# Designing a minibinder for an ACT domain-containing protein

The target is an ACT domain-containing protein from the bacterial candidate phyla.

Target sequence: MKEFRLSLPHRPSELANVAEALARKGVNLKSVAGLSEGNKATIALVGHDVNALRQALQEARIRFEEVELLTVEMEDQPGQLADLAAKLSNAGVNLTSLYVLGKEGGKVQLGLTTDQVPKAKKALGQ

Starting binder: SKSKYLNFYGEAKSGDSKEKFKVGAEFSSEEDIEKALEEFKEILKTKKSAQELMVAMVDVLMKYAS

Computed backbone of the complex, before any changes:
Amino acid sequence: MKEFRLSLPHRPSELANVAEALARKGVNLKSVAGLSEGNKATIALVGHDVNALRQALQEARIRFEEVELLTVEMEDQPGQLADLAAKLSNAGVNLTSLYVLGKEGGKVQLGLTTDQVPKAKKALGQ
Amino acid sequence: SKSKYLNFYGEAKSGDSKEKFKVGAEFSSEEDIEKALEEFKEILKTKKSAQELMVAMVDVLMKYAS
Repeated sequence: MKEFRLSLPHRPSELANVAEALARKGVNLKSVAGLSEGNKATIALVGHDVNALRQALQEARIRFEEVELLTVEMEDQPGQLADLAAKLSNAGVNLTSLYVLGKEGGKVQLGLTTDQVPKAKKALGQ
Repeated sequence: SKSKYLNFYGEAKSGDSKEKFKVGAEFSSEEDIEKALEEFKEILKTKKSAQELMVAMVDVLMKYAS
């Protein structure tokens, strides 16, 4: 599973152009959010169909980066997330993103991104 | 049914630097999104590290996400 990161000039029209381009290509986006900092805007896209999203961005000639999204399943109980975060922190892993991907049968599937993917995989037993 | 995936971008100070983070979840109703955002307002008033904010906010998402 992938997180797609788009870096755009900070202009209101740039985000709208990206959303329009993806809609014209028939990409079904789950979510779009943006953060602006100075003259740059960062957009993160997460969706189930990685190949379709990649192709749409390439065809629209939008610059993007793909980041590996590590998936973890845990019990949906108090304190479980804090224990996971502590395990990763004790292994020297800093998280940049943390997503709830789904909940089923008393369990939660999480997606996470980090700059320390090998360390994170080792700490998660992956 | 209609599902909405909400990404939230945040920023927190860590020593002399700022750390950016993202949290998100899928929701089945706008009411659940509004409840999550209301709790986020209280969390964001606290002076916490980026990882502490991520954990607190994702705990909220786990309450309301589908």

Every structure here, and every gain, loss or lack of change in binding, is a computed estimate rather than a measurement.

## The second helix and second strand

Round 1. Val55, in the binder's second helix, rests against target Leu81. What happens on changing Val55 to Ala?

Prediction: Binding is weaker, and the complex cannot be modelled reliably. Alanine is probably too short to cover this hydrophobic spot. The starting design remains the parent, the best design so far and the basis for the next substitution.

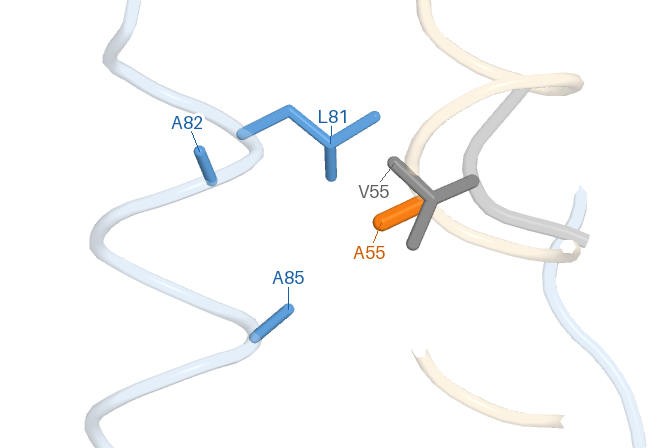
Val55 to Ala beside target Leu81, Ala82 and Ala85, with the old side chain gray, the new one orange and target residues blue. Only one of the repeated predictions is pictured each time, with dashes for its possible hydrogen bonds; the text counts only contacts that most of the models share.

Round 2. Binder Gly24 forms backbone hydrogen bonds with target Leu98 and Val100, pairing strand with strand. What does Gly24 to Ala do?

Prediction: The substitution is neutral and is not kept. The pairing survives and the methyl group meets target Tyr99, while binder Lys22 trades some contacts for others.

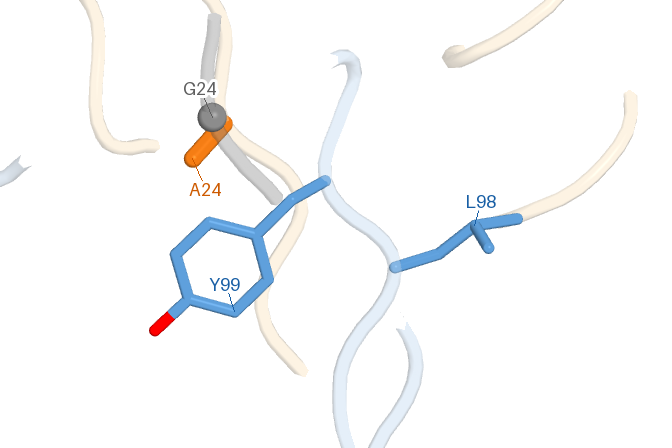
Gly24 to Ala with target Leu98 and Tyr99.

Round 3. Binder Ala25 lies against target Val100, and binder Gln51 grazes target Ala85, Ser89 and Val93. How does Ala25 to Leu with Gln51 to Arg fare?

Prediction: The pair impairs binding, so the parent stays. No dependable pose emerges. Either larger side chain could crowd the interface.

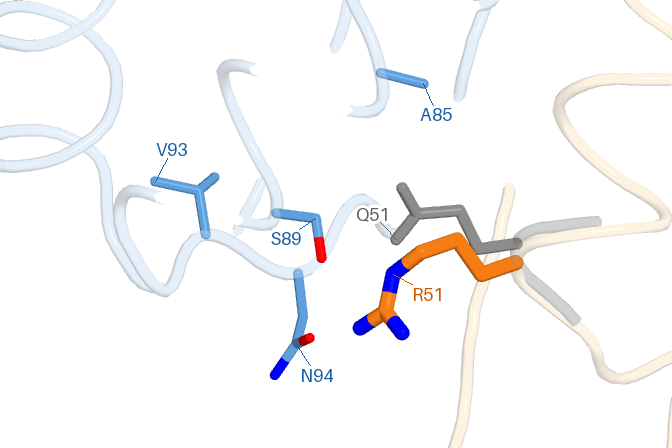
Gln51 to Arg near target Ala85, Ser89, Val93 and Asn94, with the variant laid onto the parent's pose.

Round 4. Ala56, in the binder's second helix, makes no lasting target contact. Does Ala56 to Glu matter?

Prediction: Binding is stronger, and this variant becomes the parent. Glu56 also stays clear of the target. Binder Met62 gains contact with target Val108 and binder Tyr9 loses target Ala33, but these shifts do not clearly explain the gain.

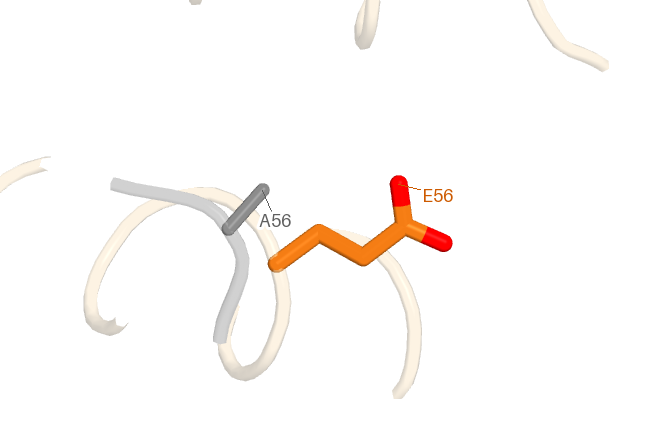
Ala56 to Glu, with no target residue close enough to draw.

## The hydrophobic face and its margins

Round 5. Binder Met62 nestles against target Met74, Leu81 and Val108, and has a backbone hydrogen bond with target Lys103. What follows from Met62 to Tyr?

Prediction: The variant binds much worse and is dropped. Its placement is uncertain, but a rigid ring probably cannot fit where flexible methionine does.

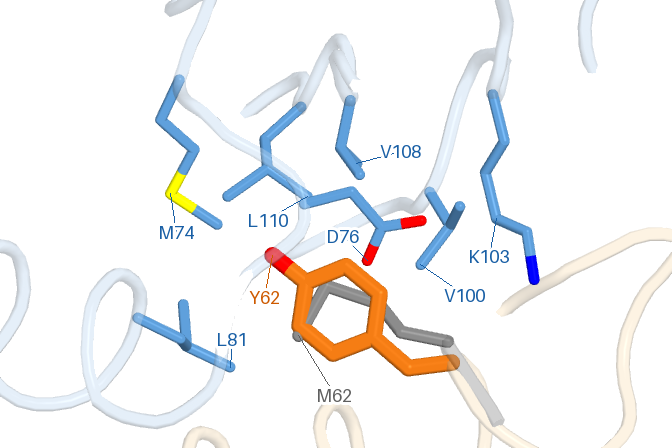
Met62 to Tyr among target Met74, Leu81, Lys103 and Val108.

Round 6. Binder Val58 touches target Leu81 and Leu98, near the patch under Met62. What about Val58 to Ile with Met62 to Phe?

Prediction: The pair is strongly deleterious, yields no reliable pose and is discarded. A second loss with a ring at position 62 suggests that shape matters beyond hydrophobicity, although Ile58 may contribute.

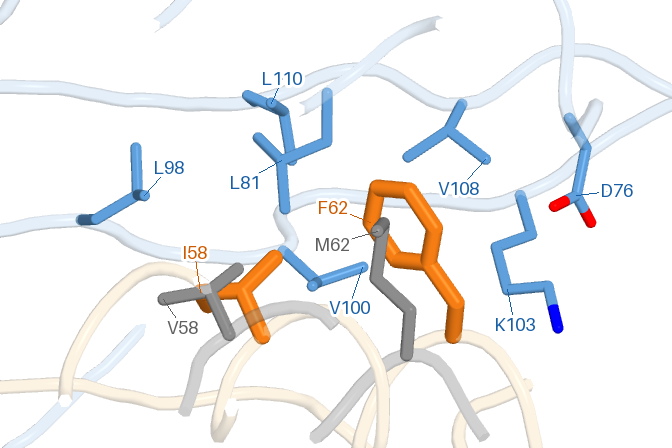
Val58 to Ile and Met62 to Phe near target Leu81, Leu98, Val100 and Val108.

Round 7. Binder Glu26 only brushes target Lys30 and Val100, and the binder's terminal Ser66 brushes target Lys103. What comes of Glu26 to Gln with Ser66 to Tyr?

Prediction: Binding is far weaker, with no trustworthy pose, and the parent stands. Such light contacts explain little, though losing a negative charge near target Lys30 could play a part.

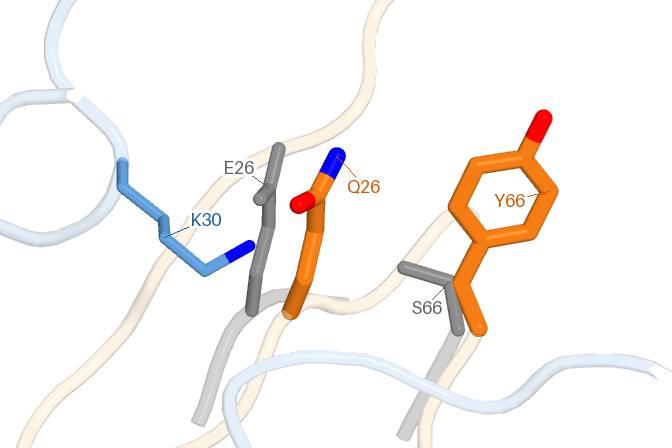
Glu26 to Gln and Ser66 to Tyr, with target Lys30.

Round 8. Binder Met54 lies across target Leu95, Ser97 and Leu98, while Ser66 sits at the fringe by target Lys103. How does Met54 to Ser with Ser66 to Gln compare?

Prediction: Binding is greatly impaired, and neither substitution is kept. The complex is not reliably placed. Small, polar serine would plausibly leave the target leucines uncovered, but its effect is not isolated.

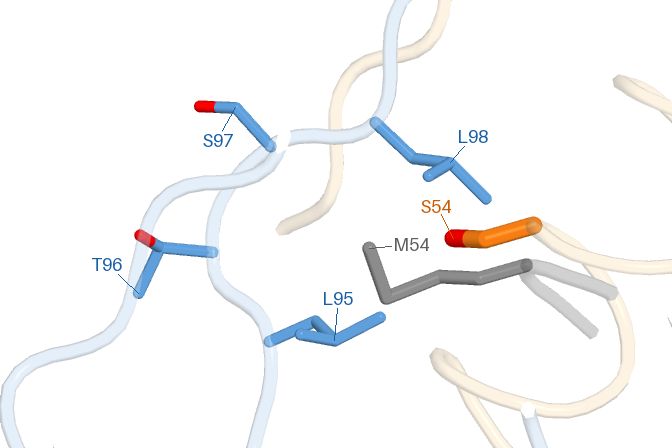
Met54 to Ser beside target Leu95, Thr96, Ser97 and Leu98.

## Around the target's Thr96 to Val100 strand

Round 9. Binder Lys22 pairs through its backbone with target Thr96 and Leu98, hydrogen bonds to target Ser97, and lies near the like charge of target Arg5. Binder Ile33 has no persistent target contact. What do Lys22 to Val and Ile33 to Tyr bring?

Prediction: The variant binds better and is the new parent. Val22 keeps the pairing and sits against target Ser97 and Tyr99, while Tyr33 stays off the interface. Removing charge repulsion with a compact residue suited to strands may help, though the credit cannot be divided.

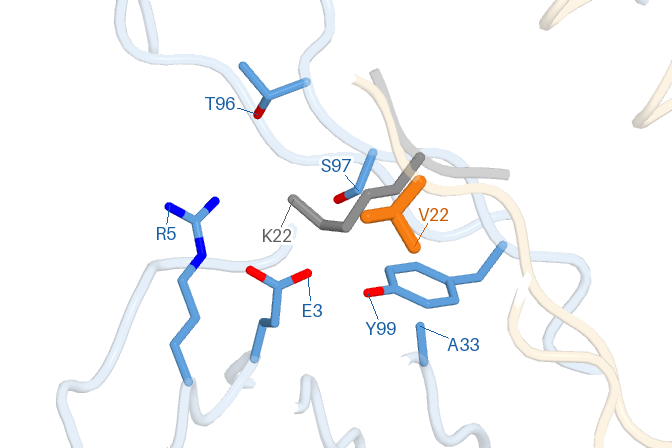
Lys22 to Val among target Glu3, Arg5, Thr96, Ser97 and Tyr99.

Round 10. Binder Val22 now touches target Ser97 and Tyr99, and binder Gln51 leans on target Ala85 and hydrogen bonds to its backbone. What is the effect of Val22 to Leu with Gln51 to Thr?

Prediction: Binding is much weaker, so the parent is retained. Leu22 keeps the pairing but exchanges target Tyr99 for Ala33. Thr51 loses steady contact, and binder Val55 leaves target Ala82. Poorer strand packing, threonine's shorter reach or both could be responsible.

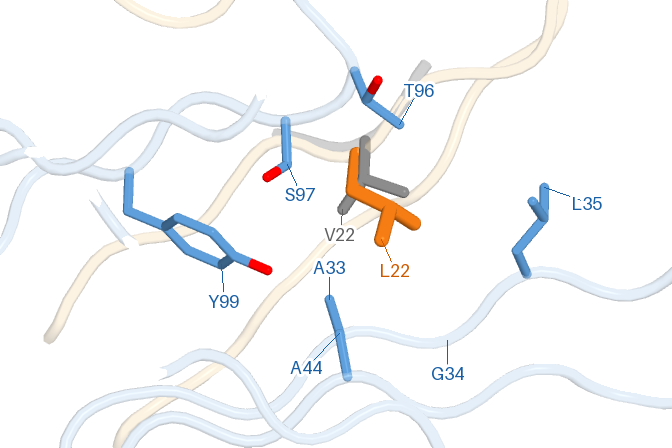
Val22 to Leu near target Ala33, Ser97 and Tyr99.

Round 11. Binder Gly24 still pairs with target Leu98 and Val100, and Glu26 skims target Lys30 and Val100. What if Gly24 to Ala is combined with Glu26 to Gln?

Prediction: The combination is strongly deleterious and is set aside. Ala24 keeps the pairing and touches target Tyr99, which binder Val22 loses. Gln26 grazes target Leu29 and Lys30, and the second helix's contacts shift. Ala24 was neutral in an earlier parent and Gln26 features in two large losses, so suspicion falls on Gln26, without proof.

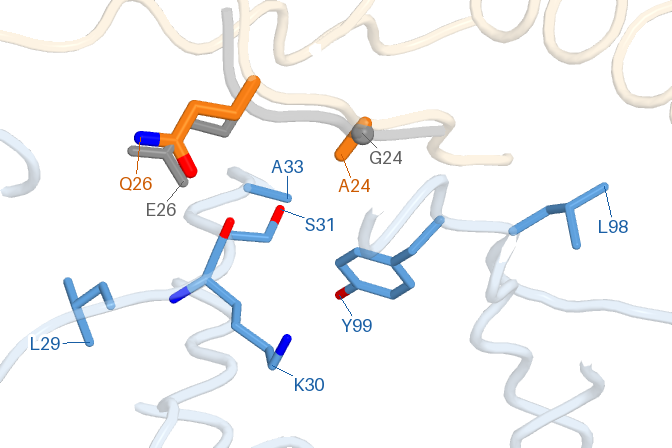
Gly24 to Ala and Glu26 to Gln near target Leu29, Lys30, Leu98 and Tyr99.

Round 12. Binder Met54 still covers target Leu95, Ser97 and Leu98. What does Met54 to His do alone?

Prediction: The variant binds far worse, lacks a dependable pose and is dropped. Together with the serine result, this suggests that the site needs a long, flexible, nonpolar side chain.

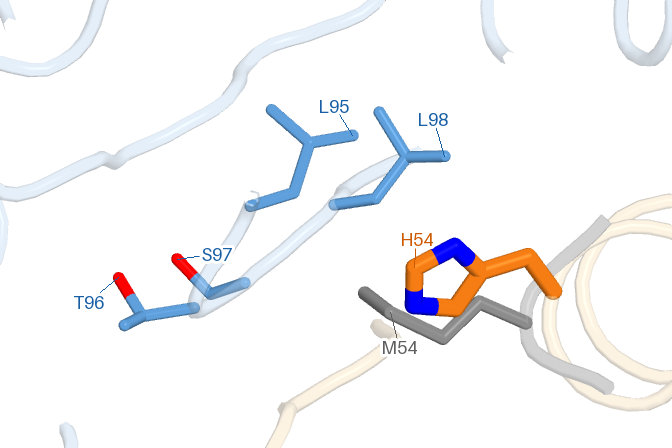
Met54 to His beside target Leu95, Thr96, Ser97 and Leu98.

## The first strand and the helix surfaces

Round 13. Binder Tyr5 rests on target Lys30 and Ser31, and binder Asp59 hardly reaches target Leu81. How do Tyr5 to Phe and Asp59 to Glu fare?

Prediction: Binding is about the same, and the parent stays. Phe5 moves to target Val46 and Gly47, perhaps replacing the packing it gives up. Glu59 remains peripheral.

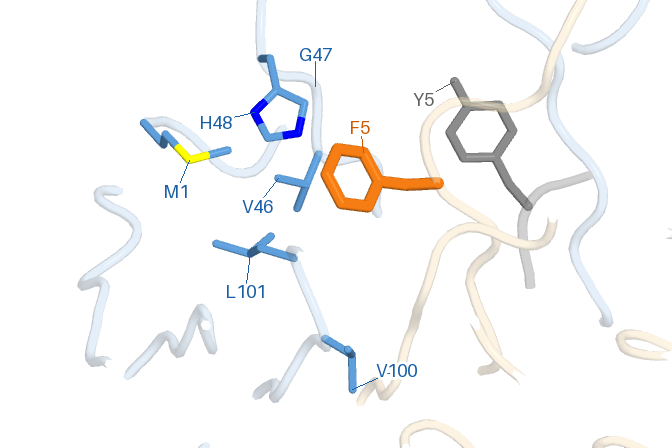
Tyr5 to Phe near target Val46, Gly47 and Val100, with the old binder laid onto the new pose.

Round 14. Binder Asn7 touches target Ala33, and binder Ala65 has a backbone hydrogen bond with target Lys103. What results from Asn7 to Val with Ala65 to Ser?

Prediction: The pair is neutral and is not carried forward. Val7 meets target Ala44 instead and Ser65 preserves the backbone bond, apparently an even trade.

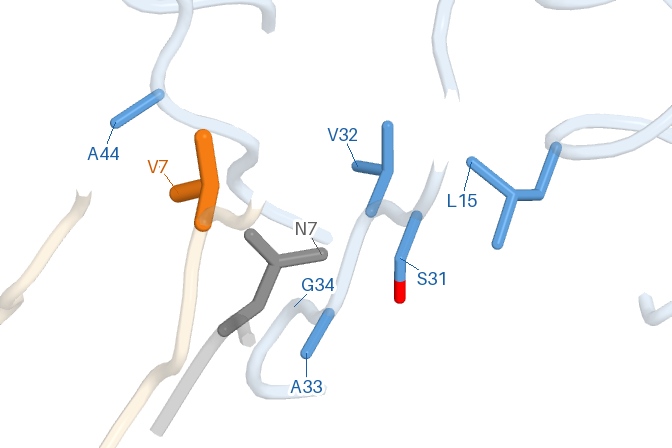
Asn7 to Val near target Ser31, Ala33 and Ala44.

Round 15. In the parent, binder Asn7 touches target Ala33, and binder Tyr9 touches target Leu35. What about Asn7 to Ser with Tyr9 to Met?

Prediction: The pair improves binding and gives a new parent. Ser7 hydrogen bonds to target Ser31, and Met9 spreads over target Ala33, Gly34, Leu35, Thr42, Ile43 and Ala44. Binder Tyr5 gains target Tyr99 and Val100, though binder Ala65 loses its backbone bond. A small polar residue beside a pliable hydrophobic one may fit this sheet more closely, but neither is tested alone.

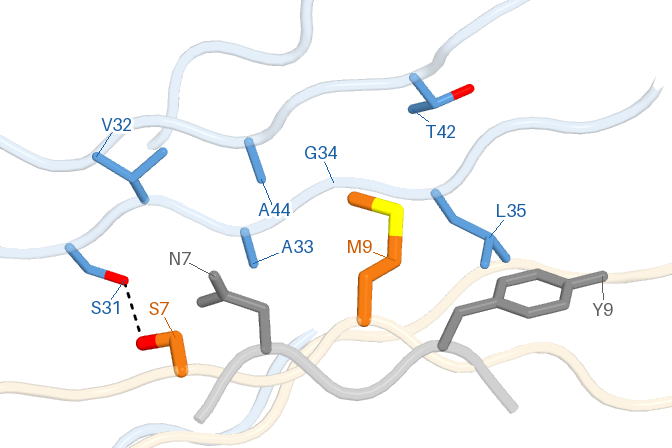
Asn7 to Ser and Tyr9 to Met against target Ser31, Ala33, Leu35, Thr42 and Ala44.

Round 16. Glu30, in the binder's first helix, has no stable target contact, and binder Asp59 just grazes target Leu81. Do Glu30 to Leu and Asp59 to Gln change anything?

Prediction: The effect is neutral, and the parent is kept. Leu30 stays off the target and Gln59 skims target Leu81 and Ala82, while binder Val55 and Met62 shed some packing. Both substituted sites probably contribute little.

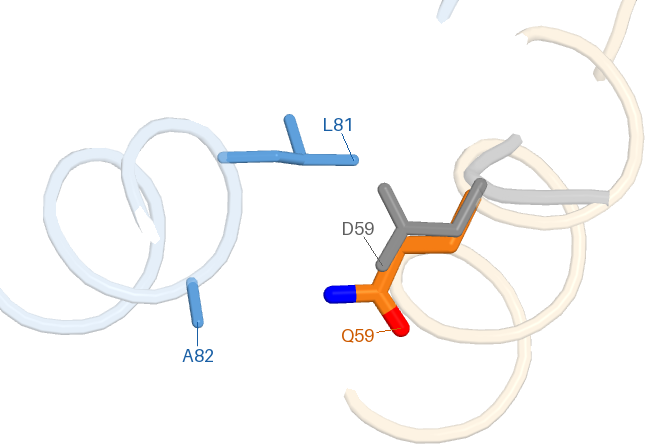
Asp59 to Gln near target Leu81 and Ala82.

## What this target wants

The best design comes from round 15 and carries Asn7 to Ser, Tyr9 to Met, Lys22 to Val, Ile33 to Tyr and Ala56 to Glu. It is predicted to bind far better than the starting design, with a confidently modelled interface.

Final binder: SKSKYLSFMGEAKSGDSKEKFVVGAEFSSEEDYEKALEEFKEILKTKKSAQELMVEMVDVLMKYAS

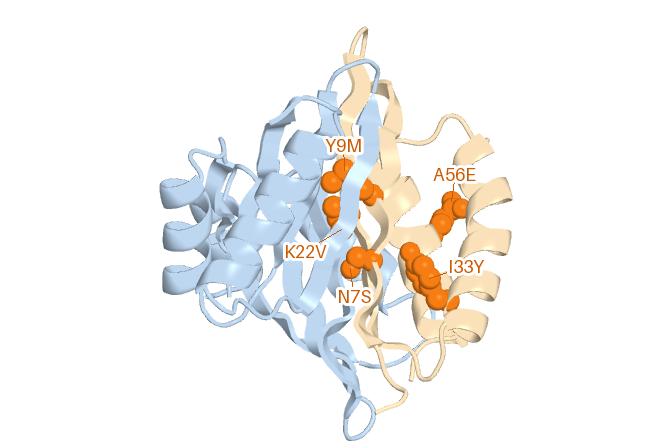
The final complex, with the target pale blue, the binder pale orange and side chains that differ from the start as orange spheres.

The predictions favor a binder strand that pairs with target Thr96, Leu98 and Val100 through positions 22 and 24, with compact, uncharged valine at 22 and a small residue at 24. On the neighboring strand, they favor Ser7 and Met9 together, reaching target Ser31 and the surface around Leu35 and Ala44, with an aromatic residue at 5.

They also favor a helix presenting Met54, Val55, Val58 and Met62 to target Met74, Leu81, Leu95, Leu98 and Val108, with Gln51 hydrogen bonding to the target backbone. Glu56 is predicted to be beneficial without steady target contact.

The computed results argue against rings at binder position 62, polar residues at 54 and alanine at 55. Less certainly, because these changes come in pairs, they discourage leucine at 22 or 25 and replacing Glu26, Gln51 or Ser66.